The target was an AAA domain-containing protein from the Telluria group, and the sequence used may represent only one domain of it. The binder was a nanobody of 118 residues. Both chains are numbered sequentially, without an antibody numbering scheme.

Target sequence: MAKAKKKSSEAAVFIYGPRGVGKTKNAEALMAHYGKSQALDYDHDTKPIPQDAIIFLLEPNPNFPRAIKFEDAMREAGLVE

Starting nanobody: QVQLVESGGGLVQPGGSLRLSCVASGFTISSNIMNWFRQAPGKEREFVAGVSPSGSRTYYADSVKGRFTVSRDDAKNTVYLQMNSLKPEDTGVYYCKRAKSGSAPYLWGQGTQVTVSS

Predicted complex (target, then binder):
């Protein structure tokens, strides 16, 4: 039986990119695109992860295989071509 | 036919005000995050403001906080941007955008020109 309820739009959004690429500068625009209320840097001790957040990573992390590359998130949000 | 049409732009002196409208057709905005962007000649497009589907959450670029107010009227299928205390650096083409949701693509409007000059 297919589950009708989707949780992907309500789950935290993980975005990875090295320091200095503009994550903090663009946080408000990214929150506005993904519908999130806060943006946080990942702390590997963090539990639970807030569902209303963008979580910034410095690099890809196997624990978050669906994380979005920063350049791709910027393109999706309409901030770059 | 799915589209967003912006209006309300124009020429205004510094310190003036304008109210932009973005009317959606071909879909209802009630479940969408709606954003405003702007682009000046020779510059990259930049985020200006956004509003959640319920209207309870608003987002603003630092450069416009306290001067611009985004709002929505779902009964009119319209998003607004009230721009106060306008500055020459606010000059540009203002675009309304429906944020991407799931598999639905995002959608841009045609743009409306705002020029702030003495």
């Amino acid at each position: 039986m297919a589950k009708a309820k989707k949780k992907s739009s309500e789950a935290a959004v993980f975005i990875y990119g090295p320091r200095g690429v503009g994550k903090t500068k663009n946080a408000e625009a990214l929150m506005a695109h993904y519908g999130k209320s806060q943006a946080l840097d990942y702390d590997h001790d963090t539990k639970p992860i807030p569902q209303d957040a963008i979580i910034f990573l410095l690099e890809p992390n196997p624990n978050f295989p669906r994380a979005i590359k920063f350049e791709d998130a910027m393109r999706e949000a309409g901030l770059v071509e | 036919q799915v589209q967003l049409v912006e209006s309300g732009g124009g020429l205004v002196q510094p310190g003036g005000s304008l109210r932009l409208s973005c009317v959606a057709s071909g879909f209802t905005i009630s479940s969408n995050i709606m954003n405003w962007f702007r682009q000046a000649p020779g510059k990259e497009r930049e985020f200006v403001a956004g509003v959640s589907p319920s209207g309870s959450r608003t987002y603003y670029a630092d450069s416009v906080k306290g001067r611009f107010t985004v709002s929505r009227d779902d009964a009119k299928n319209t998003v607004y941007l009230q721009m106060n205390s306008l500055k020459p650096e606010d000059t540009g083409v203002y675009y309304c955008k429906r944020a991407k949701s799931g598999s639905a693509p995002y959608l841009w409007g045609q743009g409306t020109q705002v020029t702030v000059s003495s």

The structures and all effects on binding were computed, so they are plausible estimates and not measurements.

The site comprised two parts of the target: a helix carrying E28 to Y34 with the loop after it, and a helix end near the C-terminus, from E76 to L79. In the starting design, nanobody N35, F47, R57, Y59 and Y60 engaged the first part, while F37, K100, Y106 and W108 engaged the second. Nanobody K97 linked the two. Each round mutated the best design so far, called the incumbent, and was judged against it. All mutations were in the nanobody.

In round 1, I33T+S56G+K100R shifted predicted binding sharply for the worse. In the incumbent, I33 of CDR1 grazed target residues A32 to G35, S56 of CDR2 had no stable contact, and K100 of CDR3 formed a salt bridge with target E76. The variant could not be placed reliably on the target, and the loss could not be assigned to any one mutation.

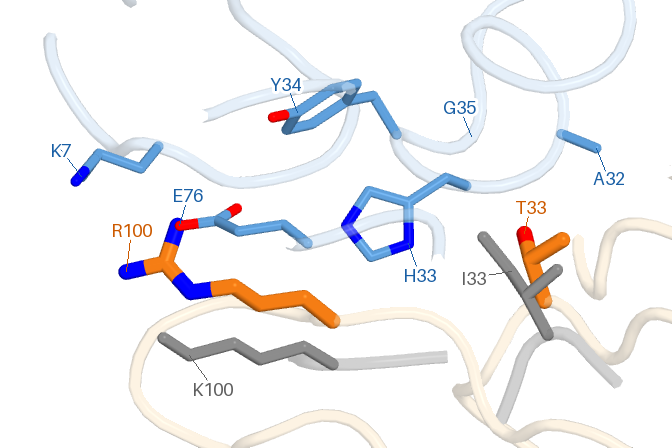
K100R and I33T are shown near target A32 to G35 and E76, with old side chains in gray, new ones in orange and target residues in blue. Dashes in these pictures mark polar contacts in a single prediction; some don't hold up in repeat predictions, and the text doesn't count them.

Round 2 changed the binder by I33D alone, and severe impairment of predicted binding followed. The light contact of isoleucine with target A32 to G35 gave way to an uncertain binding mode. Aspartate is shorter and charged, and would be costly to shield from water without a partner. The result suggested that this position mattered more than its sparse contacts implied.

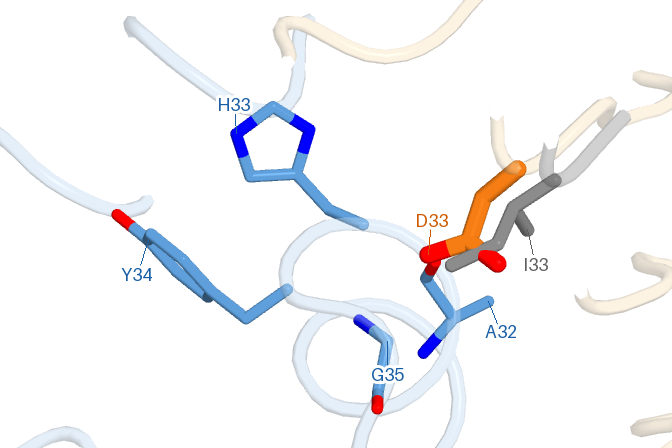
I33D is shown beside target A32, H33, Y34 and G35.

The effect of K97T on modelled binding, in round 3, was strongly negative. K97 of CDR3 had hydrogen-bonded to target H33 and to the backbone of target A77, joining both parts of the site. No dependable complex was obtained with threonine, which was probably too short to reach these partners.

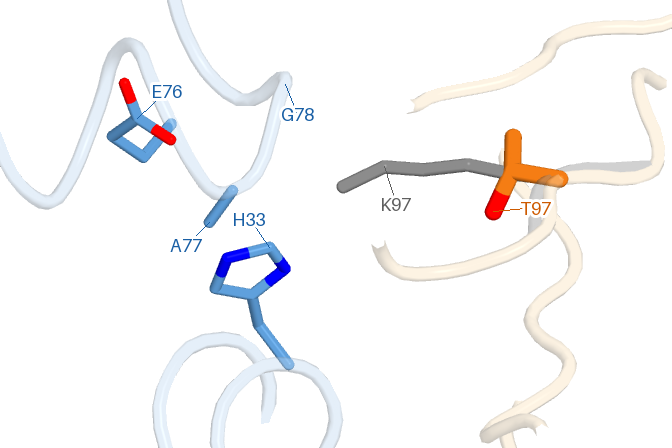
K97T, overlaid on the earlier pose, is shown with target H33, E76, A77 and G78.

In round 4, Y59L+K100Y made predicted binding much less favorable. Y59 of CDR2 had rested against target E28, M31 and A32 and hydrogen-bonded to the backbone of target K36. Leucine lacks the hydroxyl for that bond, and tyrosine at position 100 lacks the charge to pair with target E76. Either loss may explain why the variant had no well-defined orientation.

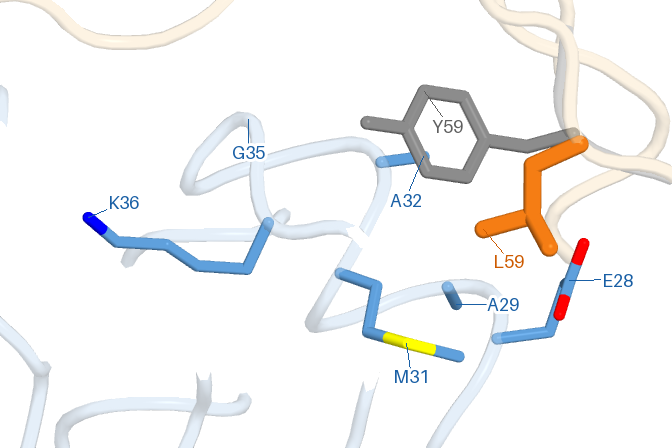
Y59L, overlaid on the earlier pose, is shown with target E28, M31, A32 and K36.

Round 5 introduced S31D+S54D+S103R, one mutation in each CDR, and predicted binding was enhanced. None of these positions held a stable target contact before or after, so the contacts did not explain the gain. Longer-range electrostatics or altered loop preferences may have contributed. The variant became the incumbent with all three mutations.

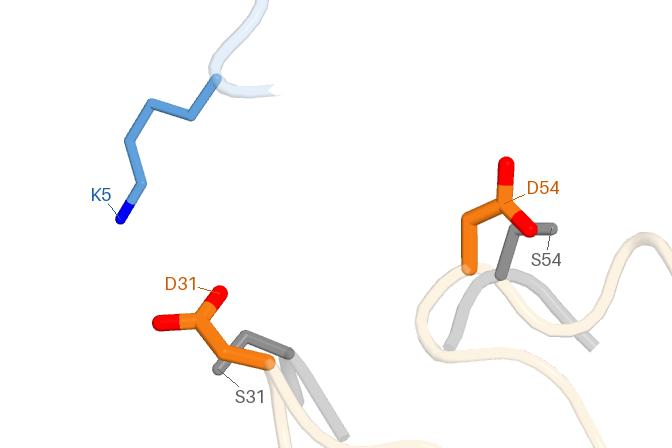
S31D and S54D are shown with target K5.

In round 6, G102N had a negative effect on computed binding. Neither residue at this CDR3 position made a lasting contact with the target. Glycine permits backbone angles that are harder for other residues to adopt, so the cost may have arisen within the loop. G102 was retained.

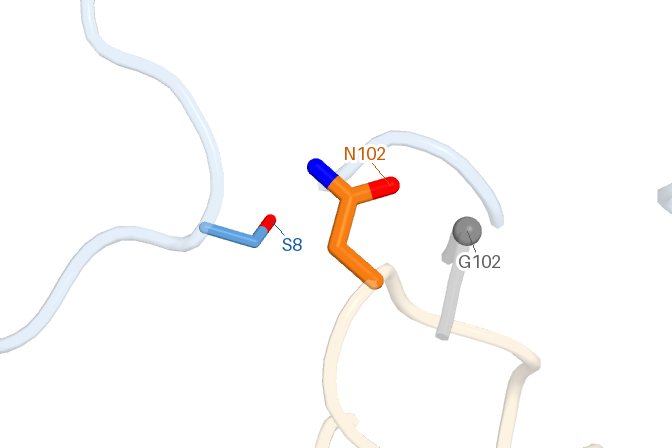
G102N is shown with target S8.

Y59V, placed in the incumbent in round 7, moved predicted binding far in the unfavorable direction. Valine offered neither the broad ring that had covered target E28, M31 and A32 nor a hydroxyl for the K36 backbone, and the complex became poorly defined. This single mutation indicated that a small hydrophobic residue could not stand in for Y59.

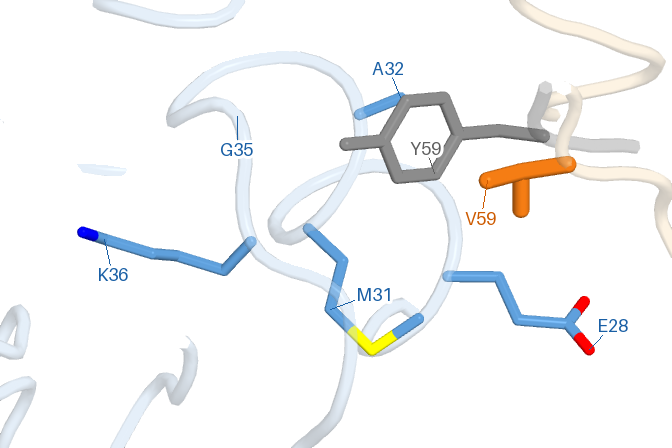
Y59V is shown against target E28, M31, A32 and K36.

Round 8 altered the binder by Y59V+Y106N, which greatly impaired modelled binding. Besides the Y59 contacts, the pair removed the ring of Y106 in CDR3, which had lain against target E76. No credible placement emerged. Because Y59V was already damaging alone, the round revealed little about asparagine at position 106.

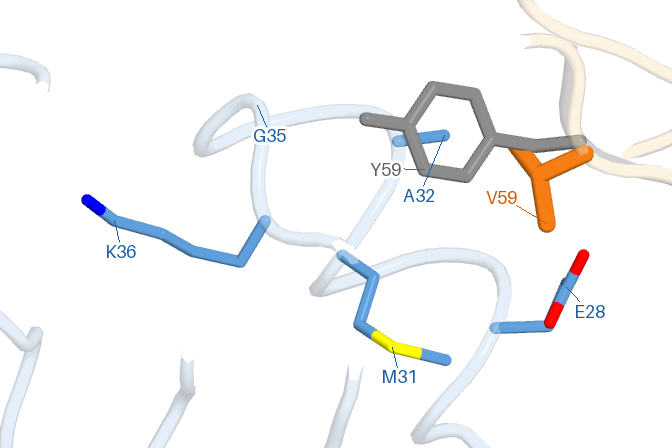
Y59V, superimposed on the earlier pose, is shown with target E28, M31, A32 and K36.

The predicted effect of D54S+Y106G in round 9 was markedly negative. D54S restored the original serine at a position with no stable contact, while Y106G removed the side chain facing target E76. The variant had no reliable binding mode. Lost packing or a more flexible CDR3 could have been responsible, although a contribution from D54S was not excluded.

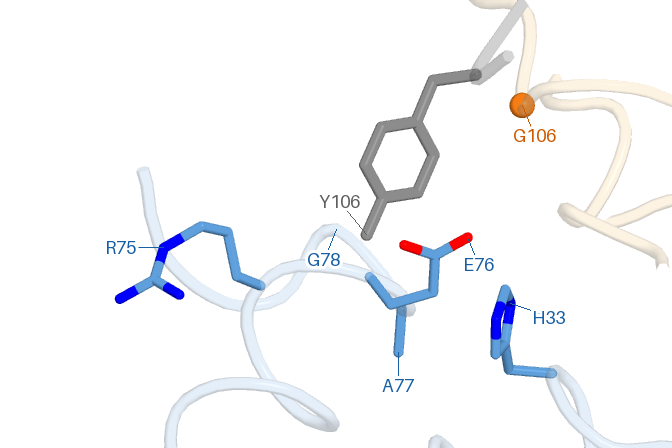
Y106G, superimposed on the earlier pose, is shown near target E76, A77 and G78.

In round 10, I33T+S56G shifted computed binding heavily for the worse. As in round 1, the modest contact of nanobody I33 with target A32 to G35 was replaced by an uncertain complex, this time with K100 intact. K100R was therefore not needed for such a loss. A polar residue at position 33 was a plausible cause, given I33D, but glycine at the noncontacting position 56 might also have loosened CDR2.

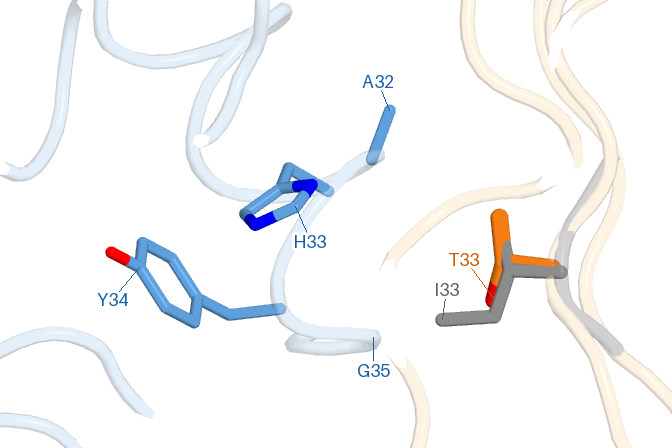
I33T is shown next to target A32, H33, Y34 and G35.

Round 11 changed the binder by Y59V+A99N+Y106W, and a large impairment was predicted. A99 of CDR3 had only brushed target A32 and H33, and Y106 had contacted target E76. Both received larger side chains, but the variant could not be positioned with confidence. Y59V could account for this, leaving the other two mutations unresolved.

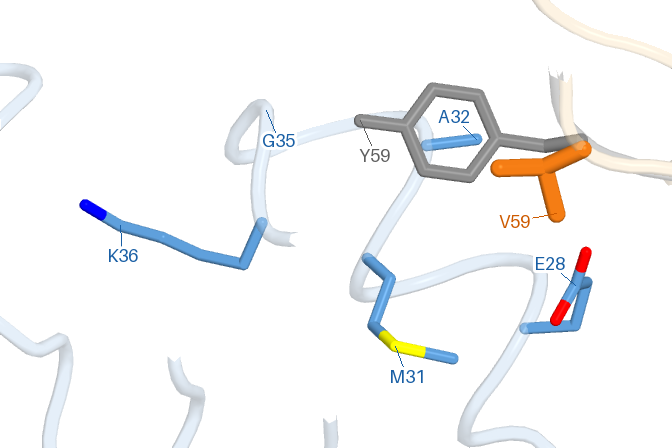
Y59V, laid over the earlier pose, is shown with target E28, M31, A32 and K36.

In round 12, the effect of Y59R+G102S+Y106K on predicted binding was strongly negative. The tyrosines facing target E28 and E76 became basic residues, and the noncontacting G102 became serine. Although the new charges were nominally complementary to those glutamates, no trustworthy complex resulted. Charge apparently did not make up for the combined changes in packing and loop sequence.

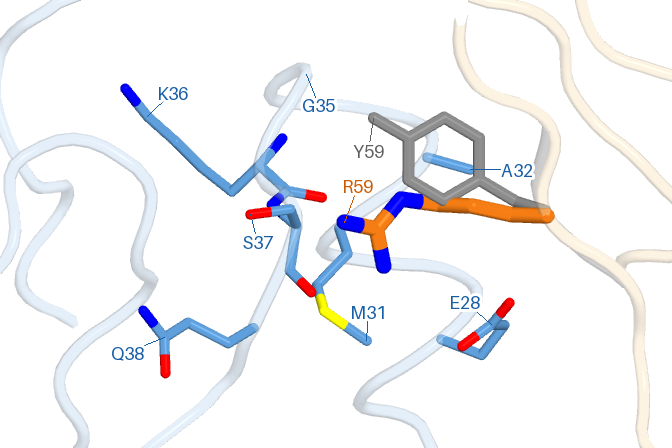
Y59R, laid over the earlier pose, is shown with target E28, M31, A32 and K36 to Q38.

Y59K alone, in round 13, made modelled binding far less favorable. Lysine can donate hydrogen bonds and might have paired with target E28, yet the binding mode was left undetermined. Its narrow, flexible chain was presumably a poor substitute for a flat ring lying across target E28, M31 and A32.

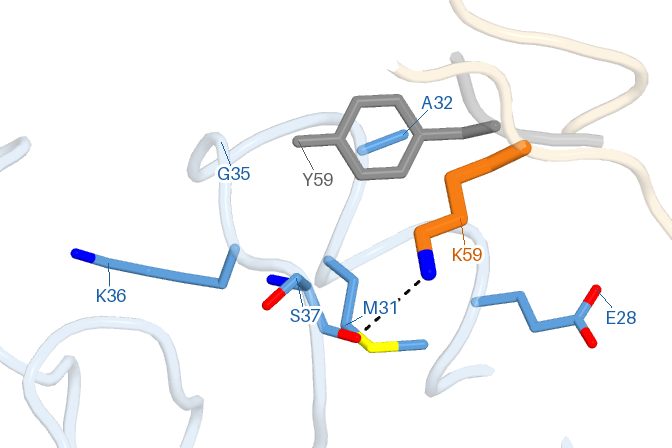
Y59K is shown near target E28, M31, A32, K36 and S37.

Round 14 introduced Y59L+S101T, followed by a steep fall in predicted binding. S101 of CDR3 had no persistent contact, whereas Y59 supplied both helix packing and the bond to the target K36 backbone. The variant again lacked a dependable orientation. Y59L was the likelier cause, in line with the other replacements there, although it was never tested alone.

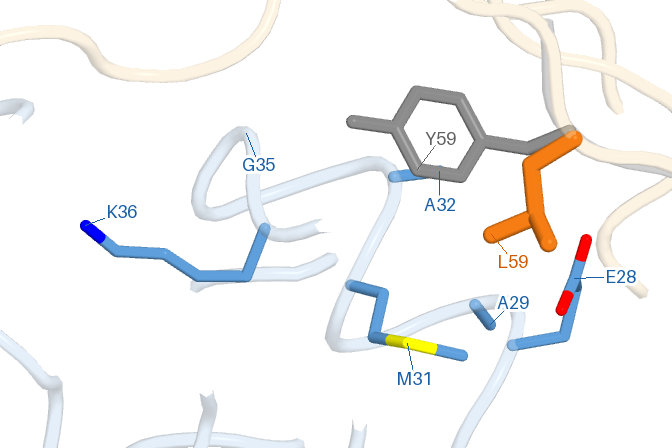
Y59L, superimposed on the earlier pose, is shown with target E28, A29, M31, A32 and K36.

The effect of Y106N on predicted binding, in round 15, was strongly positive. Tyrosine had packed against target E76, whereas asparagine hydrogen-bonded to its backbone. Nanobody N35 also gained a hydrogen bond to the backbone of target A32. A compact amide probably suited this helix end, where backbone carbonyls tend to be exposed, and may have let the nanobody seat better. In hindsight, Y59V had masked this benefit in round 8. The variant became the incumbent.

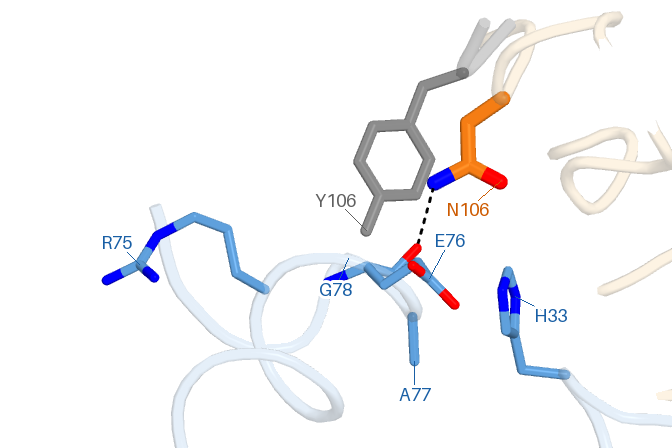
Y106N is shown with target H33 and R75 to G78.

In round 16, D31G+K100R shifted computed binding favorably. Nanobody position 31 had no stable contact in either form. K100 by then only grazed target H33 and E76, and R100 held no lasting contact. The gains appeared elsewhere in CDR3, where S101 met target S9 and R103 settled against target I68 and E76. This suggested a rearranged loop, though neither mutation could be credited separately. Both entered the new incumbent.

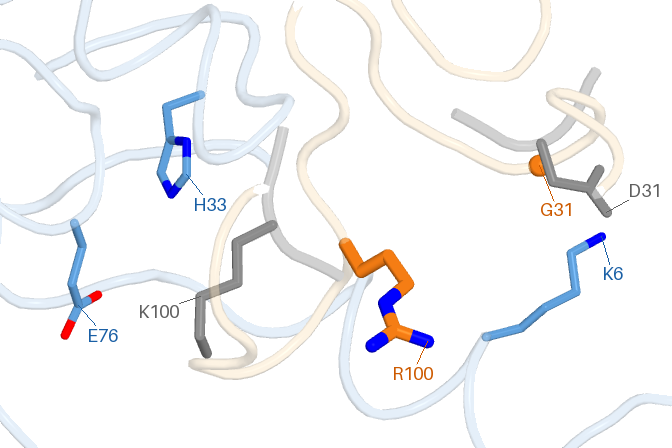
K100R and D31G are shown with target K6, H33 and E76.

Round 17 changed the binder by S101D, with essentially no net effect on predicted binding. Serine had packed against target S9, while aspartate only skimmed target S8 and Y34. The backbone of nanobody G102 gained a hydrogen bond to target H33, and nanobody A99 lost its packing against that histidine. These changes may have offset one another, and the incumbent was kept.

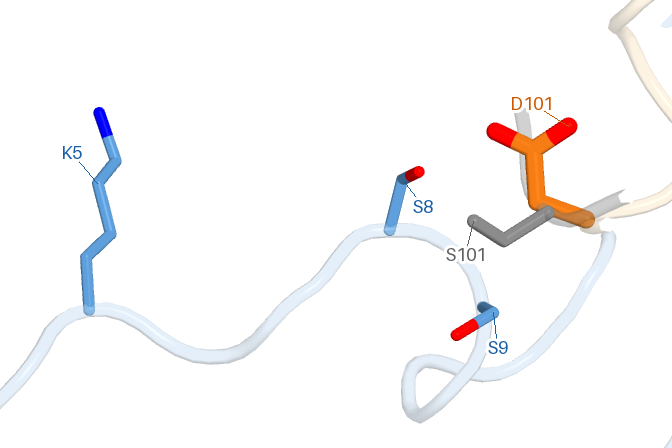
S101D is shown near target K5, S8 and S9.

In round 18, I33T+S56G had a large negative effect on modelled binding. Threonine kept faint contacts with target A32 and G35 but not the ones isoleucine had made with target H33 and Y34, and position 56 remained out of contact. Nanobody R100 gained a salt bridge with target E76, while S101 lost its packing against target S9 and R103 its packing against target I68 and E76. The new salt bridge evidently did not compensate, and the pair was unfavorable in all three designs that carried it.

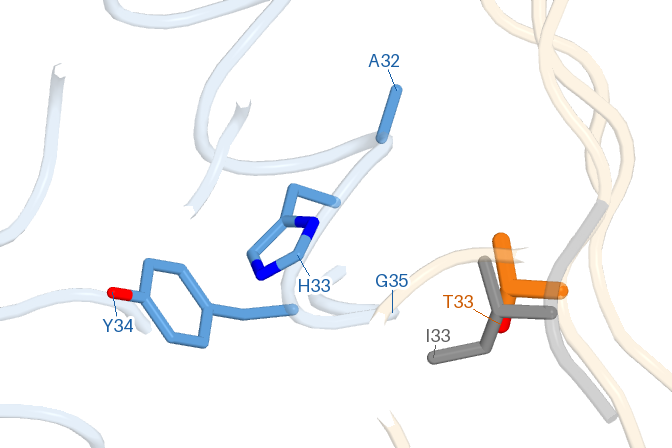
I33T is shown alongside target A32, H33, Y34 and G35.

The best design overall came from round 16 and differed from the start by S31G+S54D+K100R+S103R+Y106N. Its predicted binding was far better, and its interface was modelled with confidence.

Final nanobody: QVQLVESGGGLVQPGGSLRLSCVASGFTISGNIMNWFRQAPGKEREFVAGVSPDGSRTYYADSVKGRFTVSRDDAKNTVYLQMNSLKPEDTGVYYCKRARSGRAPNLWGQGTQVTVSS

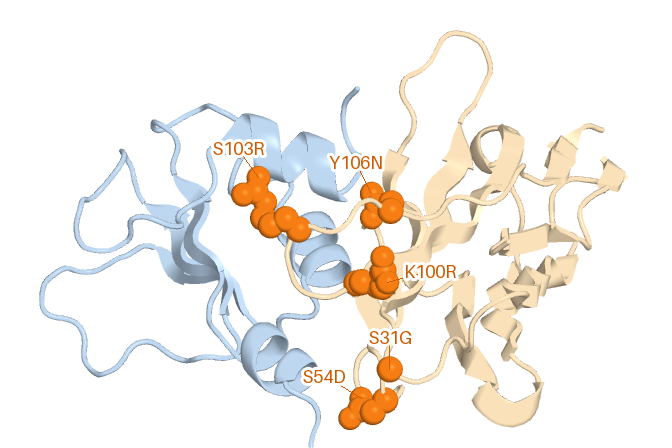
The whole final complex is shown with the target in pale blue, the binder in pale orange and side chains that differ from the start as orange spheres.

Overall, the predictions favored a binder that held both parts of the site through packing and hydrogen bonds to the target backbone. On the helix from target E28 to A32, they favored tyrosine at nanobody position 59, with its ring on the helix and its hydroxyl available to the K36 backbone. Between the two parts, they favored the long lysine at position 97, which reached target H33 and A77. At the C-terminal helix end, they preferred asparagine to tyrosine at position 106, bonded to the E76 backbone.

Other features of the best model were not tested individually. Nanobody R103 lay against target I68 and formed a salt bridge with target E76. Among framework residues, F47 covered target E28, A29 and A32, while F37, R45 and W108 gathered around target G78 and L79.

The predictions also favored keeping isoleucine at nanobody position 33 and glycine at 102, despite their slight or absent contacts, while position 101 accepted serine or aspartate. They argued against aliphatic or basic replacements for Y59, shortening K97 to threonine, aspartate at position 33, and the I33T+S56G pair.